A lysine on a helix, charged amid hydrophobic neighbours, stood out at this site on a PAS domain-containing protein from Azospirillaceae. Methionine, leucine and phenylalanine side chains lay beside it, and a nearby strand offered its backbone for hydrogen bonding. The binder was a nanobody. All structures were computer models, and every effect on binding was predicted from them rather than measured.

The target sequence: MTSSQARPQTLVGTQVAGRDQAGSLVFDATCVAPLLGLKPEVFMEELKRGMVYQVHELGMEEDSGRTRVTFRYRARQSVLIVDALGFALHVG

The starting nanobody: ELQLVESGGGLVQAGGSLTVSCAASGDTSNIYGMGWSRQAPGKERELVAEIKRDGSTSYADTVKGRFTISRDNAKNTLYLQMNSLKPEDTAMYYCAAIEKVPGGYFYSHWGQGTQVTVSG

The predicted pose of the binder on its target:
Amino acid sequence: MTSSQARPQTLVGTQVAGRDQAGSLVFDATCVAPLLGLKPEVFMEELKRGMVYQVHELGMEEDSGRTRVTFRYRARQSVLIVDALGFALHVG
Amino acid sequence: ELQLVESGGGLVQAGGSLTVSCAASGDTSNIYGMGWSRQAPGKERELVAEIKRDGSTSYADTVKGRFTISRDNAKNTLYLQMNSLKPEDTAMYYCAAIEKVPGGYFYSHWGQGTQVTVSG
Repeated sequence: MTSSQARPQTLVGTQVAGRDQAGSLVFDATCVAPLLGLKPEVFMEELKRGMVYQVHELGMEEDSGRTRVTFRYRARQSVLIVDALGFALHVG
Repeated sequence: ELQLVESGGGLVQAGGSLTVSCAASGDTSNIYGMGWSRQAPGKERELVAEIKRDGSTSYADTVKGRFTISRDNAKNTLYLQMNSLKPEDTAMYYCAAIEKVPGGYFYSHWGQGTQVTVSG
């Protein structure tokens, strides 16, 4: 239904990333792009141009297996915390 | 414009086999890898399998030994051979493309899905 896709949706509880064989996160552009106010295809274009910055911070001790990822684009920023399987625990 | 179209879903009895396919069309020049995910009613979407350009594969523990991912580069088609199917494999199966960009890899495109139903 097109009307259900027009509502803002929380990503918490959804799988926003997978992990490759080296354990690195592979994010779903359709989940991340809206957090920066971009359509997925524009987000991918800006990524290809080197205009989107990412900072990954691994969790330690009780947060082991979690990763905090900050995405920045111009003056916009969004922070995701994901678990070991790539499910979103926090979106800020 | 990259497009992904799944096919081959259907009803199969437990213990049976099924192959689902994903045809990629449009601009495929940036595809670094492809993969499959699935979502059962009332459950979260999970990654099932992926295959990278270098041929390396990975699988969810729940399907290892039963499912095989492969691709035909001449046809730009991804396959998932599913053997020894169980009712818990019942789900909508989605194809995904992975693109390489500065800063890493992203699942950039998804198909509309194909339903696999396994009856006990």

Numbering ran sequentially along each chain, not by an antibody scheme. At the start, most of the interface came from the binder's CDR3, which reached both the helix bearing target Lys48 and the strand around target Phe27. CDR2 met target Gln21, and framework residues Glu44, Leu47 and Trp110 added contacts of their own. Each step was made on the current lead and compared with it.

The first step, Y107F, left the nanobody less likely to bind, by the model. Tyr107 in CDR3 lay against target Val26 and Asp28, and its backbone paired with those of target Phe27 and Ala29. Phenylalanine lacks only the hydroxyl and could in principle have done the same, yet the variant could not be placed reliably. The contacts did not explain the loss.

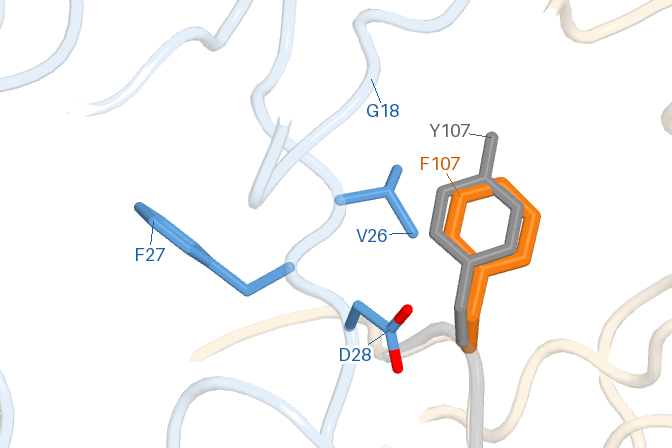
Y107F, with the old side chain in gray, the new one in orange, and target Gly18, Val26, Phe27 and Asp28 in blue. The close-ups each come from a single predicted structure, whose polar contacts are dashed; a bond that most other predictions lack is treated as absent in the text.

With F106A, predicted binding became far less likely. This CDR3 ring sat between helix and strands, among target Phe27, Ala29, Phe43, Met44, Leu47, Gln54 and Phe71. The variant had no dependable pose, but a lone methyl group would presumably have left that largely hydrophobic pocket empty.

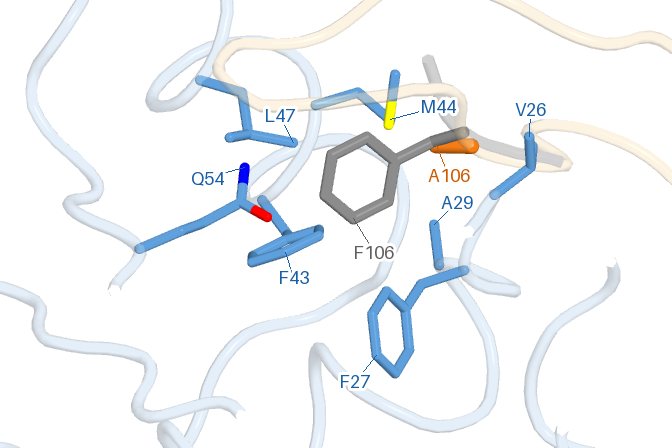
F106A laid onto the earlier pose, among target residues including Phe27, Phe43, Met44 and Leu47.

N30D made the design more likely to bind, according to the model. Asn30 in CDR1 had only grazed target Lys48, whereas aspartate rested against it and formed a salt bridge. The two side chains are nearly the same shape, so the gain probably came from the negative charge. This variant became the current lead.

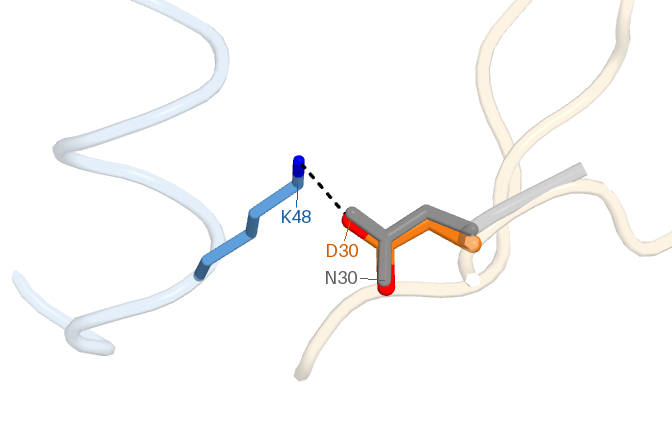
N30D beside target Lys48.

Y107F, repeated with Asp30 in place, lowered the modelled likelihood of binding. The tyrosine had been touching target Val26 and making the same backbone bonds to the strand, and without its hydroxyl the model again found no convincing arrangement.

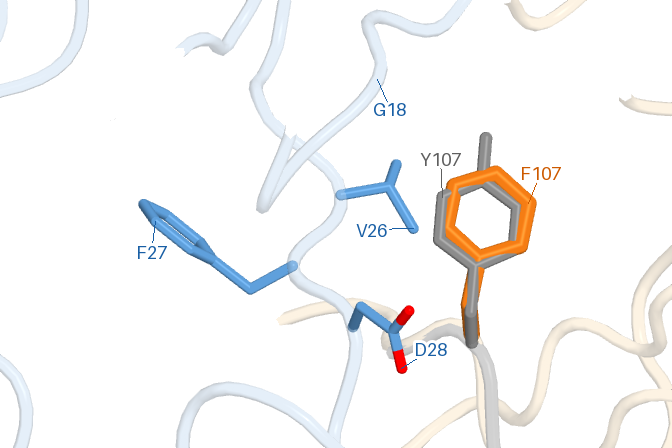
Y107F next to target Gly18, Val26, Phe27 and Asp28.

The model rated S56E+T57L about as likely to bind as the current lead. In CDR2, Glu56 made fuller contact with target Gln21 than serine had, and Leu57 kept the hydrogen bond to that glutamine, which used the binder's backbone and so did not require threonine. Meanwhile, binder Glu44 lost touch with target Phe87. The pair was not kept.

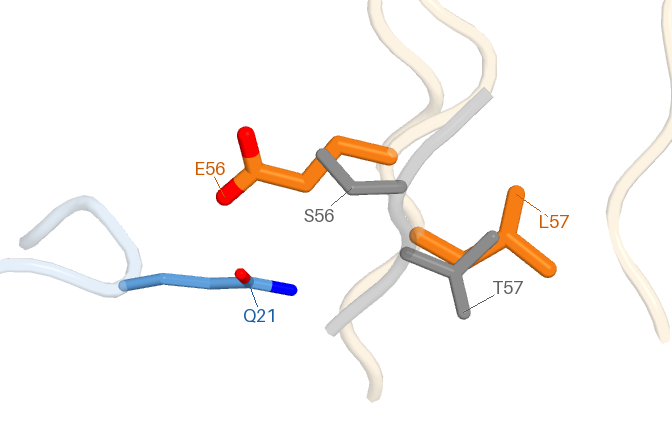
S56E+T57L near target Gln21.

E99D+V101F was far less likely to bind in the prediction. Both positions were in CDR3, facing the target helix: Glu99 lay along Met44 and formed a salt bridge with Lys48, while Val101 touched the target's Leu47. Aspartate may have been too short or phenylalanine too bulky, but with two changes and no trustworthy pose, neither could be singled out.

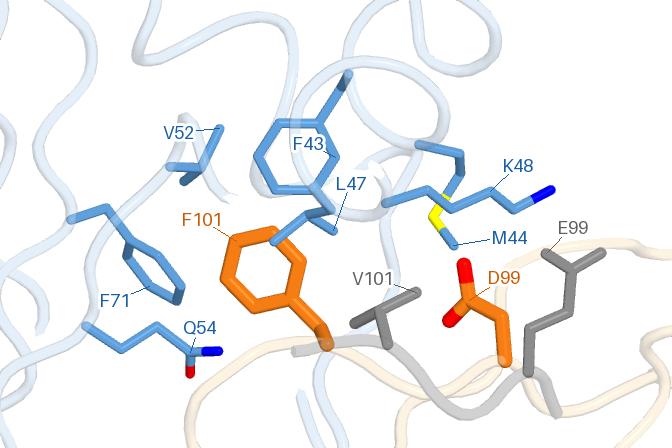
E99D+V101F laid onto the earlier pose, with target residues including Met44, Leu47, Lys48 and Gln54.

V101K, on its own, sharply reduced the computed likelihood of binding. It replaced the compact hydrophobic group against target Leu47 with a long, charged one, and the model could not settle on a complex. Poor fit and repulsion from target Lys48 were both plausible causes.

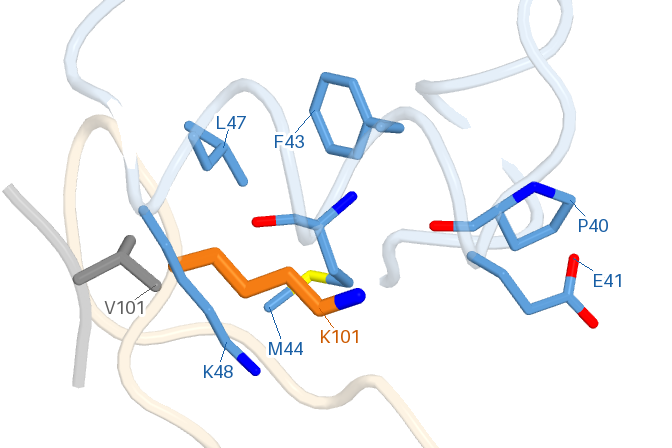
V101K laid onto the earlier pose, near target Phe43, Met44, Leu47 and Lys48.

After I98T, the model considered binding far less likely. Ile98, near the base of CDR3, only brushed target Val26, too little to explain so large a loss or the lack of a reliable pose. Perhaps it supported the loop's shape in a way that the smaller, more polar threonine could not.

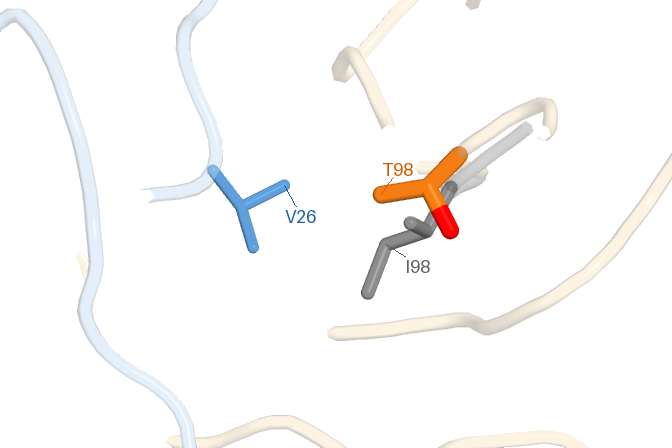
I98T beside target Val26.

Next came V101M, which was much less likely to bind, by the model. Methionine preserved the hydrophobic character of the contact with target Leu47, yet gave no credible complex. Charge could therefore not be the whole story at position 101. Lysine, methionine and phenylalanine are all larger than valine, which suggested that a short, branched side chain suited the space.

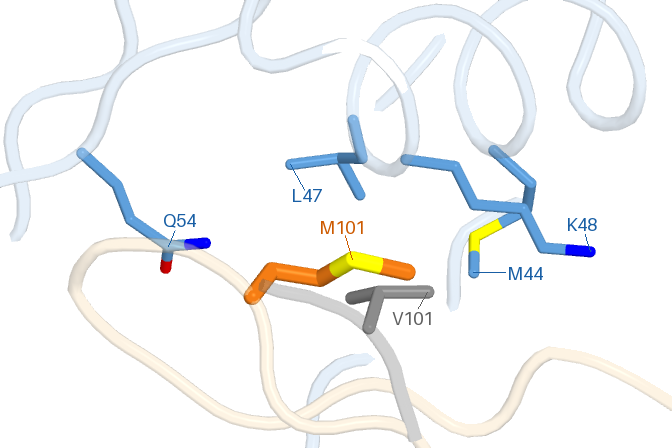
V101M with target Met44, Leu47, Lys48 and Gln54.

P102Y made predicted binding far less likely. Pro102 in CDR3 had leaned on target Lys48, and the tyrosine variant could not be positioned with confidence. A large aromatic ring may have been hard to accommodate where the loop passed the end of the helix.

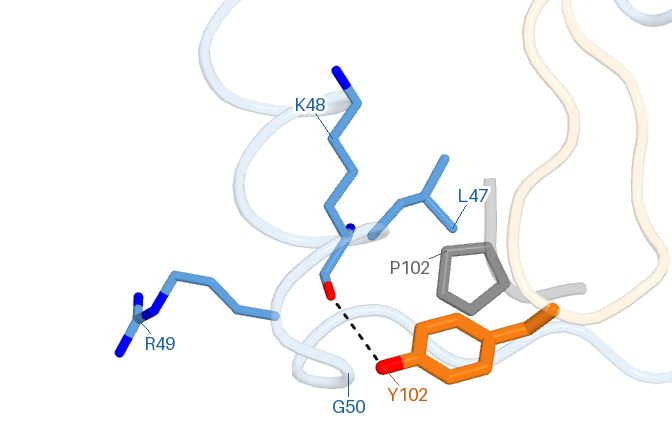
P102Y near target Leu47, Lys48, Arg49 and Gly50.

G104V+Y105K made predicted binding far more likely. Gly104 in CDR3 had no consistent partner, but valine reached target Phe27 and His56, adding a nonpolar surface against their rings. Lys105 retained the tyrosine's contact with target Val26, formed a salt bridge with target Asp20, and paired its backbone with that of target Phe27.

The framework engaged further too: binder Arg45 gained a backbone hydrogen bond to target Gln15, and binder Leu47 met target Asp20 and bonded to Gln21. In exchange, binder Asp30 and Pro102 no longer pressed against target Lys48, and Phe106 drew away from target Gln54. This step could not divide the credit between the two substitutions, and both joined N30D in the current lead.

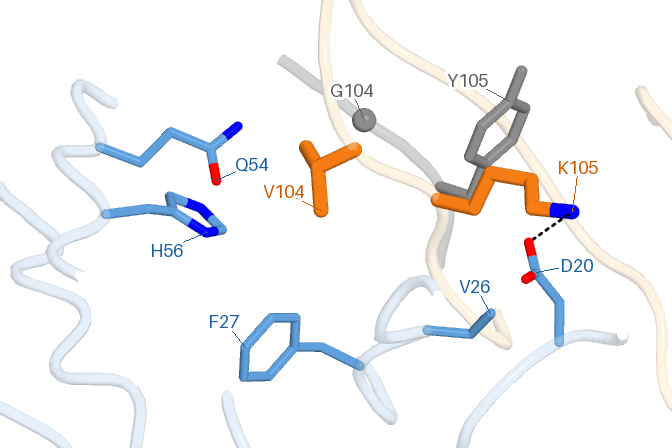
G104V+Y105K among target Asp20, Val26, Phe27, Gln54 and His56.

On this background, Y107F left the modelled likelihood of binding essentially unchanged. Phenylalanine reproduced the contacts with target Val26 and Asp28 and the backbone bonds to Phe27 and Ala29. Possibly the loop was now anchored well enough to tolerate a change that had twice unsettled it. The lead kept its tyrosine.

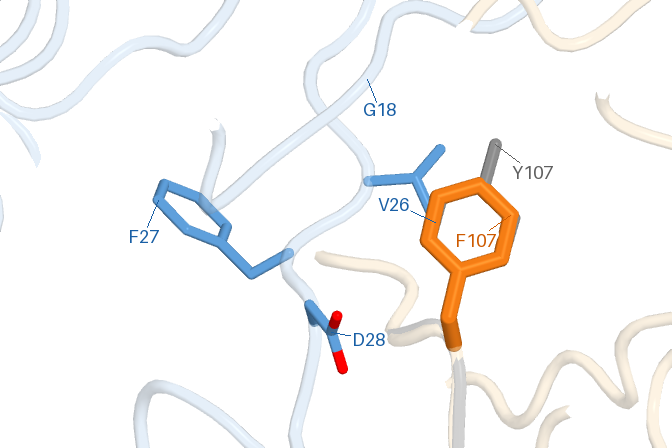
Y107F alongside target Gly18, Val26, Phe27 and Asp28.

Y59F+F106M was neither more nor less likely to bind, as far as the model could tell. Position 59 in CDR2 skimmed target Gln21 with either ring. Met106 kept most of the pocket contacts, missing only target Leu47, so a sizeable hydrophobic side chain seemed able to serve there without being aromatic. Binder Val104 traded target Phe27 and His56 for Gln54, and Lys105 lost its close packing with target Asp20. Neither substitution was carried forward.

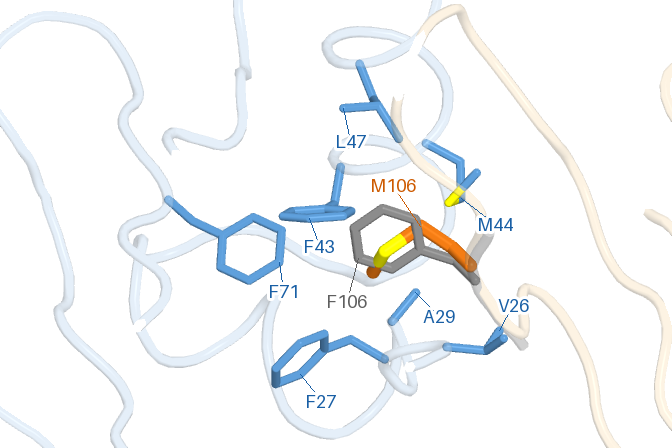
F106M among target residues including Phe27, Phe43, Met44, Leu47 and Phe71.

With P102G, the nanobody was more likely to bind, by the model. The proline by then had no lasting target contact, and glycine itself only grazed target Gln54. Its neighbours changed more: Val101 gained a backbone hydrogen bond to that glutamine, and Val104 came to rest against it. Binder Asp30 also closed up on target Lys48, although packing was lost between Lys105 and target Asp20 and between Phe106 and target Ala29. Glycine probably allowed a backbone shape unfavourable for proline or tyrosine. The substitution entered the current lead.

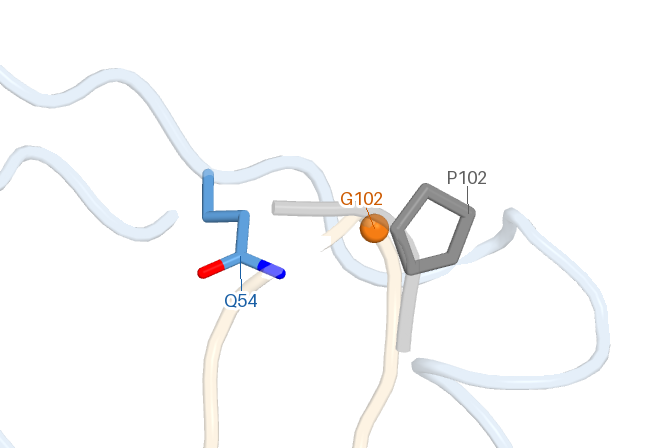
P102G beside target Gln54.

The reversion K105Y made binding far less likely in the model. Tyrosine kept the contact with target Val26 and the backbone bond to Phe27, and even reached Ser24, but it could not form the salt bridge with target Asp20. Elsewhere, binder Asp30, Arg45 and Leu47 each lost a contact. New salt bridges from binder Lys52 to target Asp20 and from Arg45 to target Asp28 did not compensate, nor did closer packing by Ile98. With Val104 still present, this step isolated the lysine's contribution, most plausibly its charge pairing.

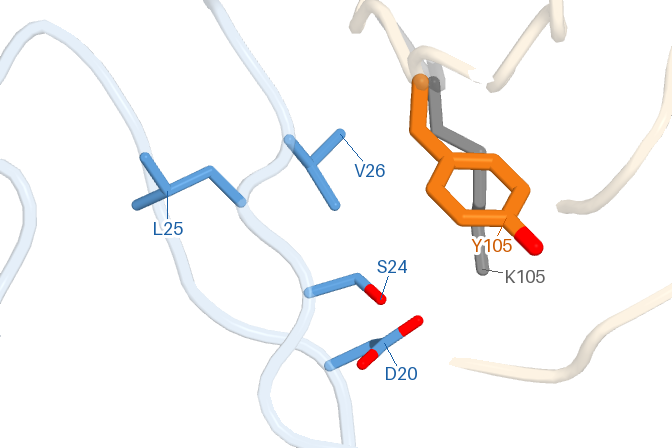
K105Y with target Asp20, Ser24, Leu25 and Val26.

D30E made no real difference to the predicted chance of binding. Asp30 had lain against target Lys48, but also near the like charge of target Glu45. Glutamate kept the salt bridge while giving up both the packing and that awkward proximity, and binder Lys105 regained its packing with target Asp20. Either acid appeared to serve, and aspartate stayed.

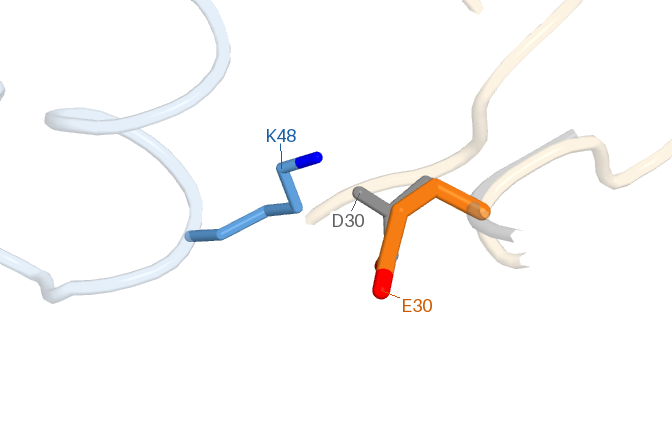
D30E facing target Lys48.

The model judged V101G+V104G far less likely to bind. Val101 had covered target Leu47 and Lys48, and Val104 had covered target Phe27, Gln54 and His56. Removing both side chains also left four glycines in a row, and no reliable pose emerged. Lost packing and a floppy loop could each have contributed, and the two positions could not be separated.

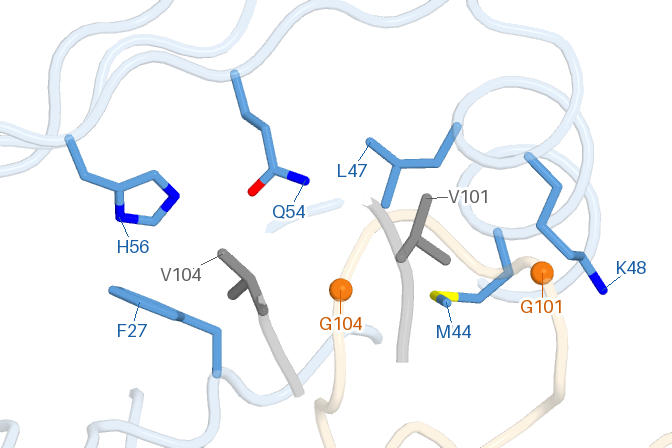
V101G+V104G laid onto the earlier pose, with target Phe27, Met44, Leu47, Lys48, Gln54 and His56.

For D30A+Y107F, the computed likelihood of binding held about level. Ala30 gave up the salt bridge with target Lys48 but also escaped the repulsion from target Glu45, while Phe107 kept the tyrosine's contacts. Binder Arg45 gained a salt bridge with target Asp28, and Lys105 sat closer against target Asp20. The acid that had helped earlier thus seemed dispensable in this combination. The lead was unchanged.

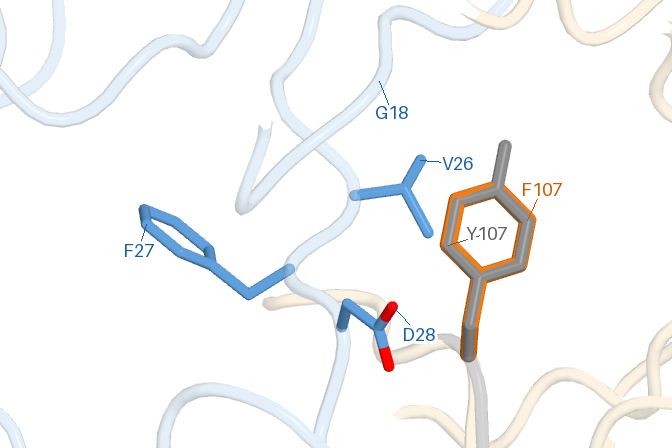
Y107F against target Gly18, Val26, Phe27 and Asp28.

Y59H was about as likely to bind as the current lead, by the model. Histidine, like tyrosine and phenylalanine before it, made only glancing contact with target Gln21, as expected at the rim of an interface. The salt bridge from binder Arg45 to target Asp28 appeared again without evident benefit, and the substitution was not adopted.

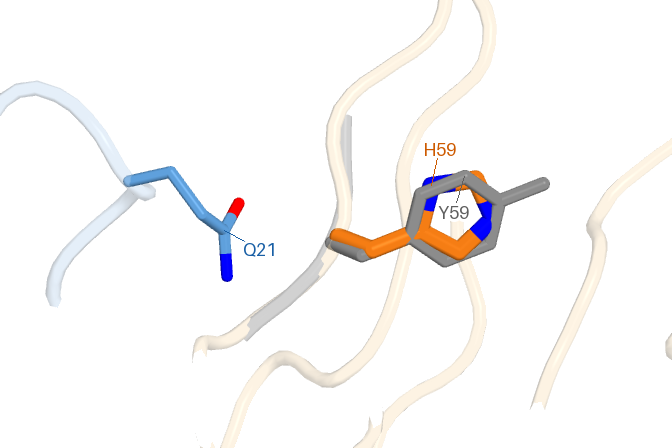
Y59H near target Gln21.

The best design overall carried N30D+P102G+G104V+Y105K. The model placed it with confidence and rated it far more likely to bind than the start.

Its sequence: ELQLVESGGGLVQAGGSLTVSCAASGDTSDIYGMGWSRQAPGKERELVAEIKRDGSTSYADTVKGRFTISRDNAKNTLYLQMNSLKPEDTAMYYCAAIEKVGGVKFYSHWGQGTQVTVSG

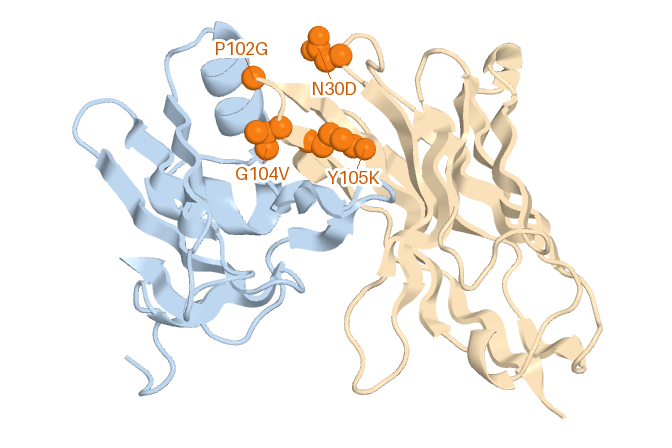
The whole final complex, with the target in pale blue, the binder in pale orange, and the side chains that differ from the start as orange spheres.

Against this target, the predictions favoured a CDR3 with a hydrophobic centre and a complementary charge on either side. Binder position 106 needed a large nonpolar side chain for the pocket around target Phe27, Phe43, Met44 and Phe71: phenylalanine, or methionine in the one combination tried. The favoured loop set valines at 101 and 104 against target Leu47 and His56, respectively, used glycine at 102, and retained Ile98 at its base. Lys105 paired with target Asp20, and Glu99 with target Lys48, where a second acid at binder position 30 helped early but later appeared optional. The backbones of residues 105 and 107 held the target strand, with tyrosine the safer ring at 107, and framework Glu44, Arg45, Leu47 and Trp110 extended the interface.

Binder positions 56, 57 and 59 tolerated the substitutions tried but offered no predicted gain. The changes to avoid, by the model, were shrinking 106 to alanine, adding bulk at 101 or 102, putting threonine at 98, stripping both valines to glycine, and exchanging the lysine at 105 for tyrosine.